Design review of a minibinder against an ArsR family regulator

The target was an ArsR family transcriptional regulator from the TACK group, possibly a single domain of it.

Target sequence: MSELYARIMANDVQKEIIKNLKEGEKTTSQLTEAINKLTPTGIPPLTVYLQAWFLEQKGLISSTGEGIERTYRLTDKWKELEAQAQKS

Starting binder sequence: SSSSKKKELREALKEFRSKLRKLIRAAKAGDDEAFEKISKELKKLVKKIFDLAIELGLEDAADFILESIMDEVLEEFEEEEEEERRRRHR

Predicted complex (target, then binder):
């Protein structure tokens, strides 16, 4: 459980997805834009889509929409994981 | 039966890598039909992987391996995108 949190926060793209979703729902494009402000080379939107997709398969975020441009949000499972990790 | 399920899990993990590469290829080609088909297959495959892993008590190991495969394939993709960008600007 805490190992999962540590792995996510060690993954730069996954970490930034989570941080941005704490501010509210975001689209693939909005996440990509926010992440690319922090890196000089930028990453493709497809990378953001796939990293978000992976977080969703673990139940940590959820999405609506079709195709690559989706709207994402944090789940209760993420909130429980973060709370458990911050207690240690 | 446990031996059989471990083999099924290993095969599913190998299939995940292959399908993920195909998904990226479909996306780059603009092949929306292939992208949607492979996306649905990947969703089912990941569910199968986690269901098998939970049954075997290997959920953390499966998660680690899936993330490692994701990292490897995405690193490949990003390197290809960087190389294409450099060729266009040379």
């Amino acid at each position: 459980m805490s190992e999962l949190y540590a792995r996510i926060m060690a993954n730069d793209v996954q970490k930034e997805i989570i941080k941005n979703l704490k501010e509210g729902e975001k689209t693939t494009s909005q996440l990509t834009e926010a992440i690319n402000k922090l890196t000089p080379t930028g990453i493709p939107p497809l990378t953001v889509y796939l990293q978000a997709w992976f977080l969703e398969q673990k139940g940590l975020i959820s999405s609506t929409g079709e195709g690559i441009e989706r709207t994402y949000r944090l789940t209760d499972k993420w909130k429980e994981l973060e709370a458990q990790a911050q207690k240690s | 039966s446990s031996s059989s399920k471990k083999k099924e899990l290993r095969e599913a993990l190998k299939e995940f890598r292959s399908k993920l590469r195909k998904l990226i290829r479909a996306a780059k080609a603009g092949d929306d039909e292939a992208f949607e088909k492979i996306s649905k297959e990947l969703k089912k495959l990941v569910k199968k992987i986690f269901d098998l892993a939970i049954e075997l008590g290997l959920e953390d190991a499966a998660d680690f391996i899936l993330e490692s495969i994701m990292d490897e394939v995405l690193e490949e993709f990003e390197e290809e995108e960087e190389e294409e960008r450099r060729r266009r600007h040379r």

All structures and binding effects described here were predicted rather than measured, and may be mistaken.

The first variant, Ser39→Met in the binder's second helix, was predicted to boost binding greatly. Serine had only grazed the target's Tyr49, whereas methionine lay against both Tyr49 and Trp53. A long, flexible, nonpolar side chain probably covered these aromatic rings better than a small hydroxyl could. Nearby contacts shifted too: binder Leu23 and Phe35 met target Leu50 and Leu46, respectively, while binder Leu20 and Ile24 drew back from that patch. This variant became the current lead.

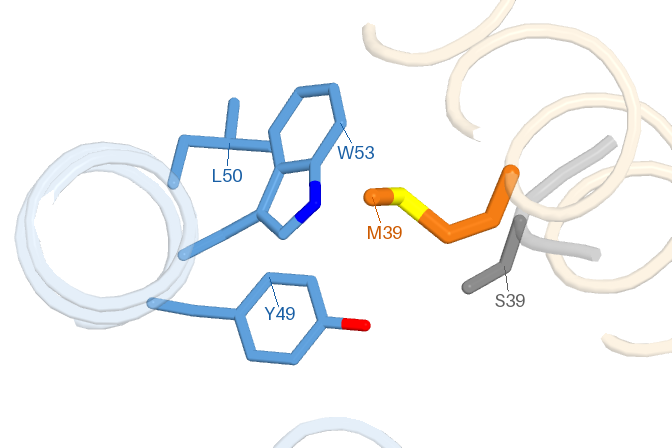
Ser39→Met beside target Tyr49, Leu50 and Trp53, with the old side chain gray, the new one orange and target residues blue. Each close-up shows one of several predicted models, with close polar atoms joined by dashes; some don't hold up in repeat predictions, and the text doesn't count them.

Asp63→Gln, in the third helix, made predicted binding far weaker. The aspartate had formed salt bridges with target Arg7 and Lys58, and the neutral glutamine hardly engaged either. Binder Leu66 also lost its contact with target Phe54. The two basic residues appeared to need a negative charge, which an amide cannot supply, and Asp63 was kept.

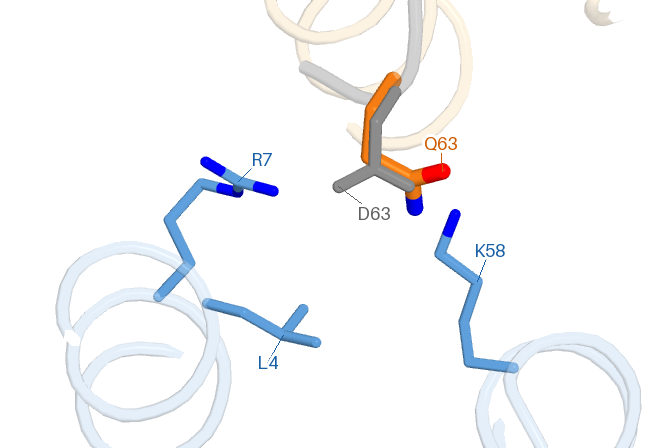
Asp63→Gln with target Leu4, Arg7 and Lys58.

Phe16→Ala/Lys43→Glu ranked about level with the current lead. Alanine gave up the first-helix phenylalanine's contact with target Trp53, while the glutamate in the second helix only brushed target Trp53 and Gln57. Either both substitutions mattered little or their effects cancelled. Neither was carried forward.

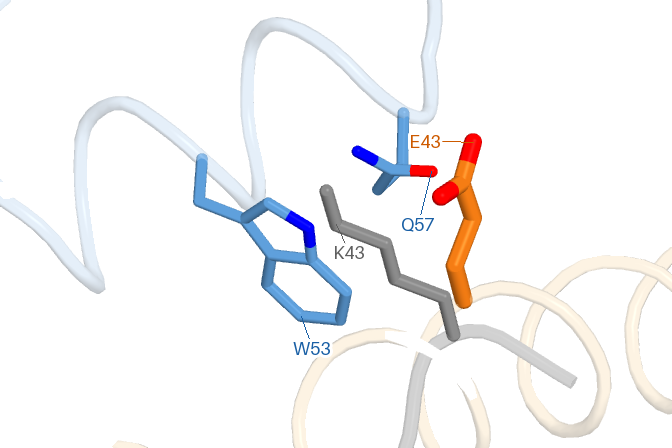
Lys43→Glu near target Trp53 and Gln57.

With Ile24→Thr/Met70→Leu, predicted binding was essentially unchanged. Threonine in the first helix sat more firmly against target Leu46, and leucine in the third kept methionine's contacts with target Leu50 and Phe54 while adding Gln51. The extra contacts brought no evident benefit, and the pair was set aside.

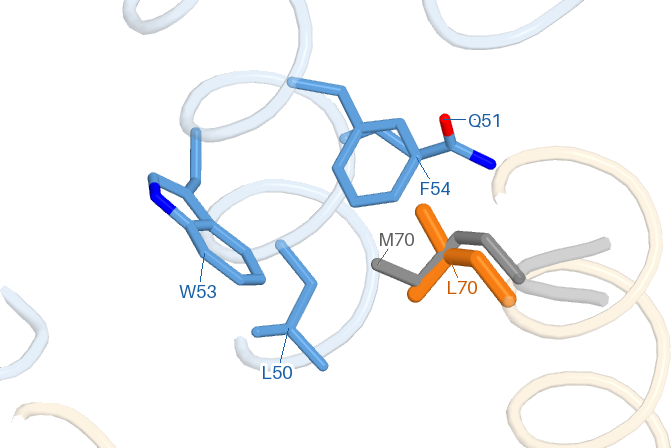
Met70→Leu among target Leu50, Gln51, Trp53 and Phe54.

Lys43→Asp/Glu67→Gln was predicted to stabilize the complex. Where Lys43 had merely skimmed target Trp53, aspartate hydrogen-bonded to Trp53 and Gln57. In the third helix, Glu67 had been loosely associated with target Asn11, Gln14, Phe54 and Lys58; glutamine, which can both donate and accept hydrogen bonds, bonded to Gln14 and Gln51 and rested on Phe54. Binder Phe50 also reached target Phe54. Better-matched polar groups plausibly explained the gain, although it could not be assigned to either substitution alone. Both joined Met39 in the current lead.

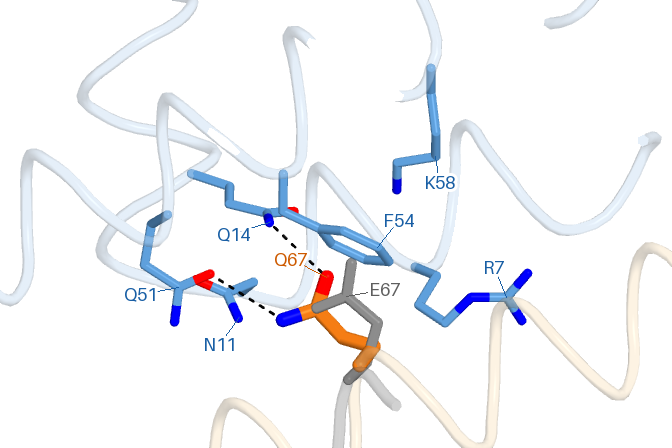
Glu67→Gln with target Arg7, Asn11, Gln14, Gln51, Phe54 and Lys58.

Val46→Ala/Met70→Leu was neither a better nor a poorer predicted binder. In the second helix, alanine still touched target Trp53 but no longer reached Gln57. Leucine added target Phe54 to the Leu50 and Gln51 contacts that methionine now made. Both positions stayed nonpolar, which may have been enough, and the current lead stood.

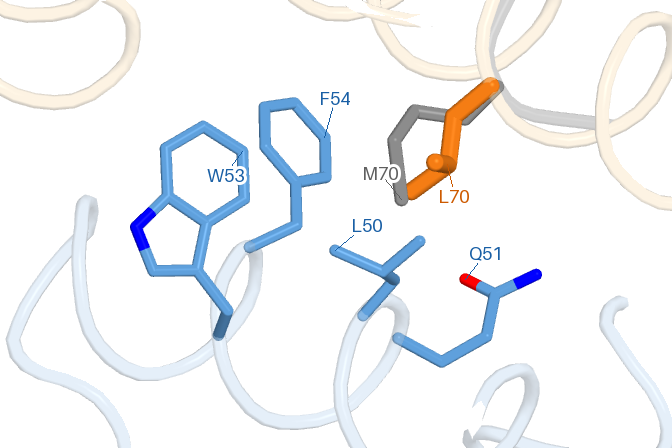
Met70→Leu facing target Leu50, Gln51, Trp53 and Phe54.

Leu23→Val, in the first helix, left the ranking much as it was. The shorter side chain lost target Leu50, but binder Leu20 and Ile24 moved onto that residue, with Ile24 also meeting target Leu46. These neighbors seemed able to compensate for one another. The substitution was not adopted.

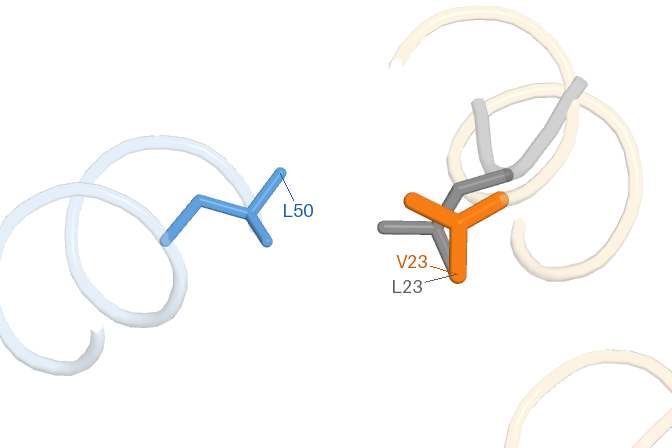
Leu23→Val beside target Leu50.

Predicted binding held steady with Glu82→Lys, late in the third helix. Lysine leaned on Thr41 in a target loop, which glutamate had scarcely reached, and binder Met39 picked up target Leu50. Charge appeared to matter little at this edge of the interface, and Glu82 remained.

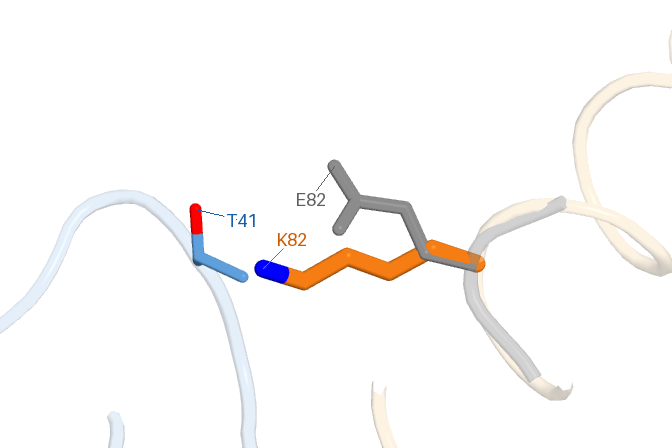
Glu82→Lys next to target Thr41.

Leu66→Ala, also in the third helix, had no clear effect on the predicted stability of the complex. Even alanine maintained contact with target Phe54, and binder Val46 joined it there, although binder Met70 lost target Gln51. Shared coverage of the ring may have made the larger side chain dispensable. The current lead retained leucine.

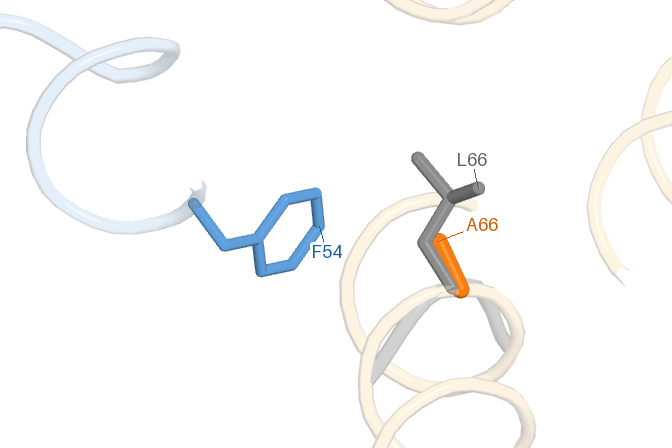
Leu66→Ala against target Phe54.

Met39→Ile ranked alongside the current lead. Isoleucine held on to target Trp53 but lost Tyr49, while binder Leu20 and Ile24 returned to the target's Leu46 and Leu50 patch. Taken with the earlier replacement of serine, this suggested that position 39 benefited from hydrophobic bulk without requiring methionine specifically. Met39 stayed.

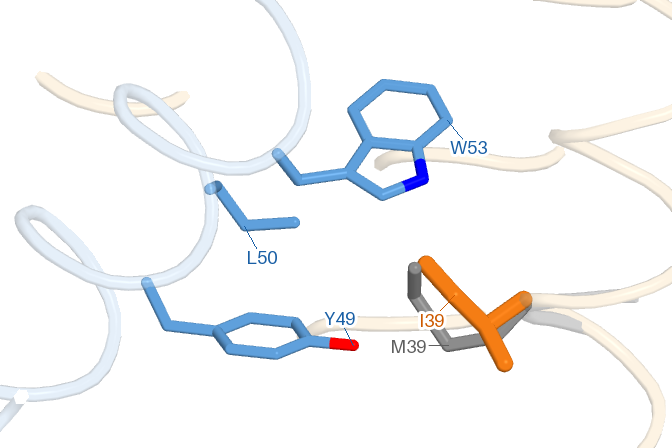
Met39→Ile with target Tyr49, Leu50 and Trp53.

Glu36→Pro, in the second helix, was predicted neither to boost nor to diminish binding. Only a glancing contact with the target's loop residue Gly67 disappeared. Proline often disrupts helices, but it appeared to be tolerated at this peripheral site. It was not carried forward.

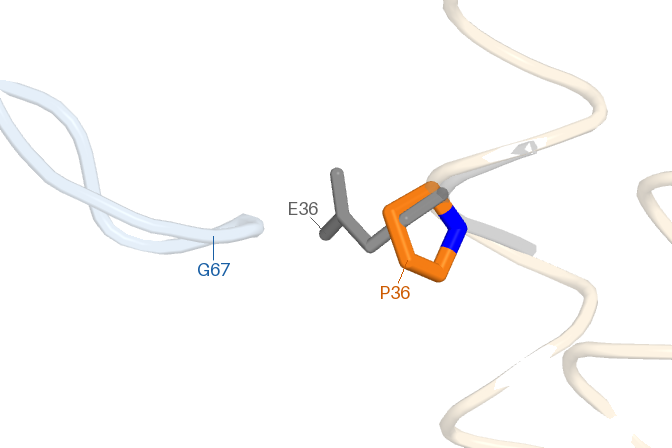
Glu36→Pro near target Gly67.

Val46→Ala/His89→Asn gave a comparable predicted binder. Alanine again kept target Trp53 and relinquished Gln57, and binder Met70 slipped away from target Gln51. Position 89, near the binder's C terminus, had no lasting contact with the target as either residue. Both substitutions were dropped.

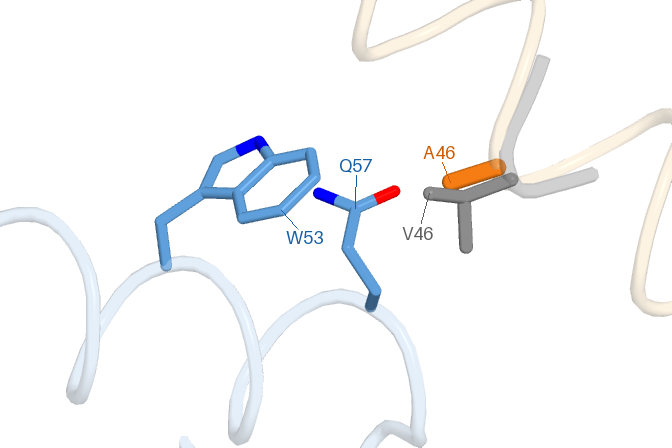
Val46→Ala beside target Trp53 and Gln57.

The ranking hardly moved with Glu36→Asn. Like proline, asparagine lost the faint contact with target Gly67, supporting the view that this side chain contributed little to the interface. The current lead was unchanged.

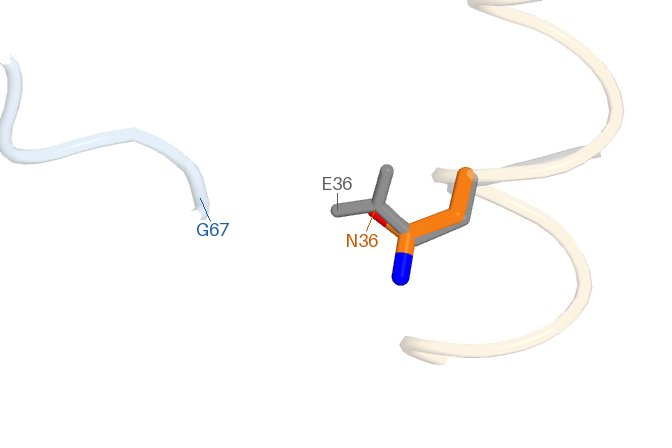
Glu36→Asn near target Gly67.

Asp63→Leu was predicted to destabilize the complex severely. The variant could not be placed reliably on the target, so its contacts were unknown. Leucine resembles aspartate in shape but cannot form salt bridges with target Arg7 and Lys58, which again pointed to the missing charge. It was rejected.

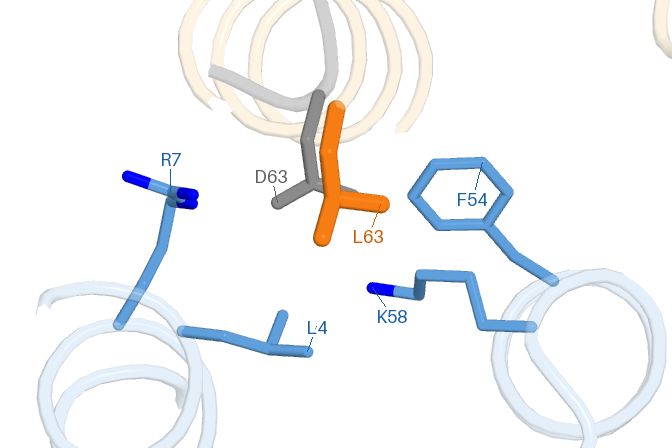
Asp63→Leu overlaid on the earlier design's pose, with target Leu4, Arg7, Phe54 and Lys58.

Asp71→Pro ranked far lower than the current lead. The aspartate had hydrogen-bonded to target Asn11 and Gln51, and no dependable binding arrangement emerged for the variant. Proline would remove those bonds and could also distort the third helix, which carried much of the interface. The two explanations could not be separated, and Asp71 was retained.

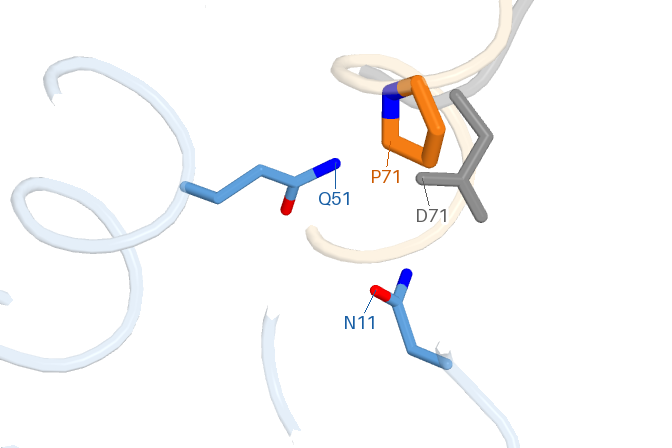
Asp71→Pro superimposed on the earlier design's pose, with target Asn11 and Gln51.

Val46→Ala/Phe50→Ile, both in the second helix, was a poorer predicted binder. Phenylalanine had lain against target Phe54 and Lys58, whereas isoleucine held neither, and alanine once more lost target Gln57. Elsewhere, binder Asp60 lost target Glu3, binder Met70 traded target Gln51 for Trp53, and binder Leu20 gained target Leu50. Because Val46→Ala had been tolerated in two other pairings, loss of the aromatic ring was the likelier cause, though neither substitution was tried alone. The pair was discarded.

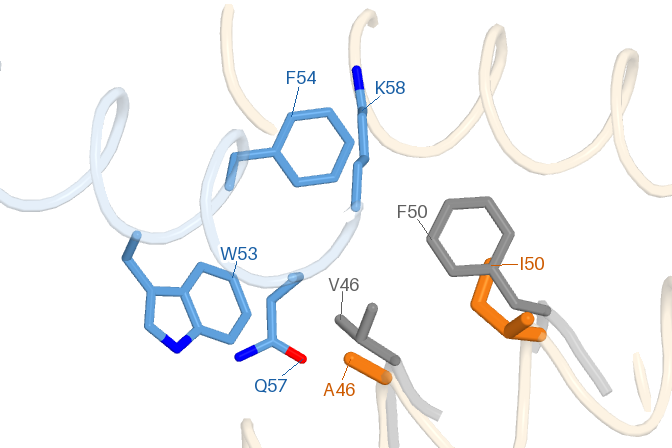
Val46→Ala/Phe50→Ile with target Trp53, Phe54, Gln57 and Lys58.

Predicted binding was much weaker with Asp63→Ile/Phe77→Met. These third-helix substitutions removed the acidic partner of target Arg7 and Lys58 and the ring that had covered target Pro44 and Leu46. The variant's position on the target was too uncertain to define new contacts. The other replacements of Asp63 suggested that losing its charge could have sufficed, leaving the effect of Phe77→Met unresolved. Neither was kept.

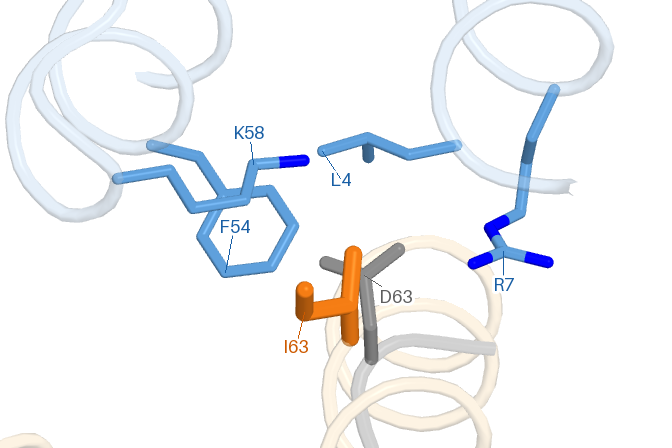
Asp63→Ile overlaid on the earlier design's pose, with target Leu4, Arg7, Phe54 and Lys58.

The best design overall carried Ser39→Met/Lys43→Asp/Glu67→Gln. It ranked far higher than the starting binder, and its interface was predicted with confidence.

Final binder sequence: SSSSKKKELREALKEFRSKLRKLIRAAKAGDDEAFEKIMKELDKLVKKIFDLAIELGLEDAADFILQSIMDEVLEEFEEEEEEERRRRHR

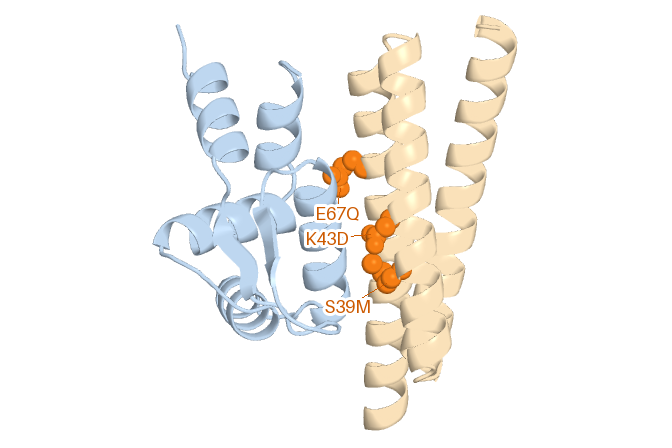
The whole final complex, with the target pale blue, the binder pale orange and the side chains that differ from the start as orange spheres.

The predictions favored a binder that covered the target's nonpolar surface with its second and third helices and matched the polar residues around it. They preferred a sizeable hydrophobic side chain at binder position 39, methionine or isoleucine, against target Trp53, and probably an aromatic ring at position 50 against target Phe54 and Lys58. The clearest polar preference was for the negatively charged Asp63, paired with target Arg7 and Lys58. Binder Asp43 and Gln67 were favored together, the first hydrogen-bonding to target Trp53 and Gln57 and the second to Gln14 and Gln51. Binder Phe35, Leu42, Leu74 and Phe77 supplied further nonpolar contacts, although their individual importance was not tested.

Binder positions 23, 36, 66 and 82 accepted substitutions without predicted gain, as did 16, 24, 46, 70 and 89 in paired changes, so an added contact was not in itself a sign of improvement. The predictions argued against an uncharged residue at 63, proline in place of the hydrogen-bonding Asp71, a return to serine at 39, and shrinking Val46 and Phe50 together.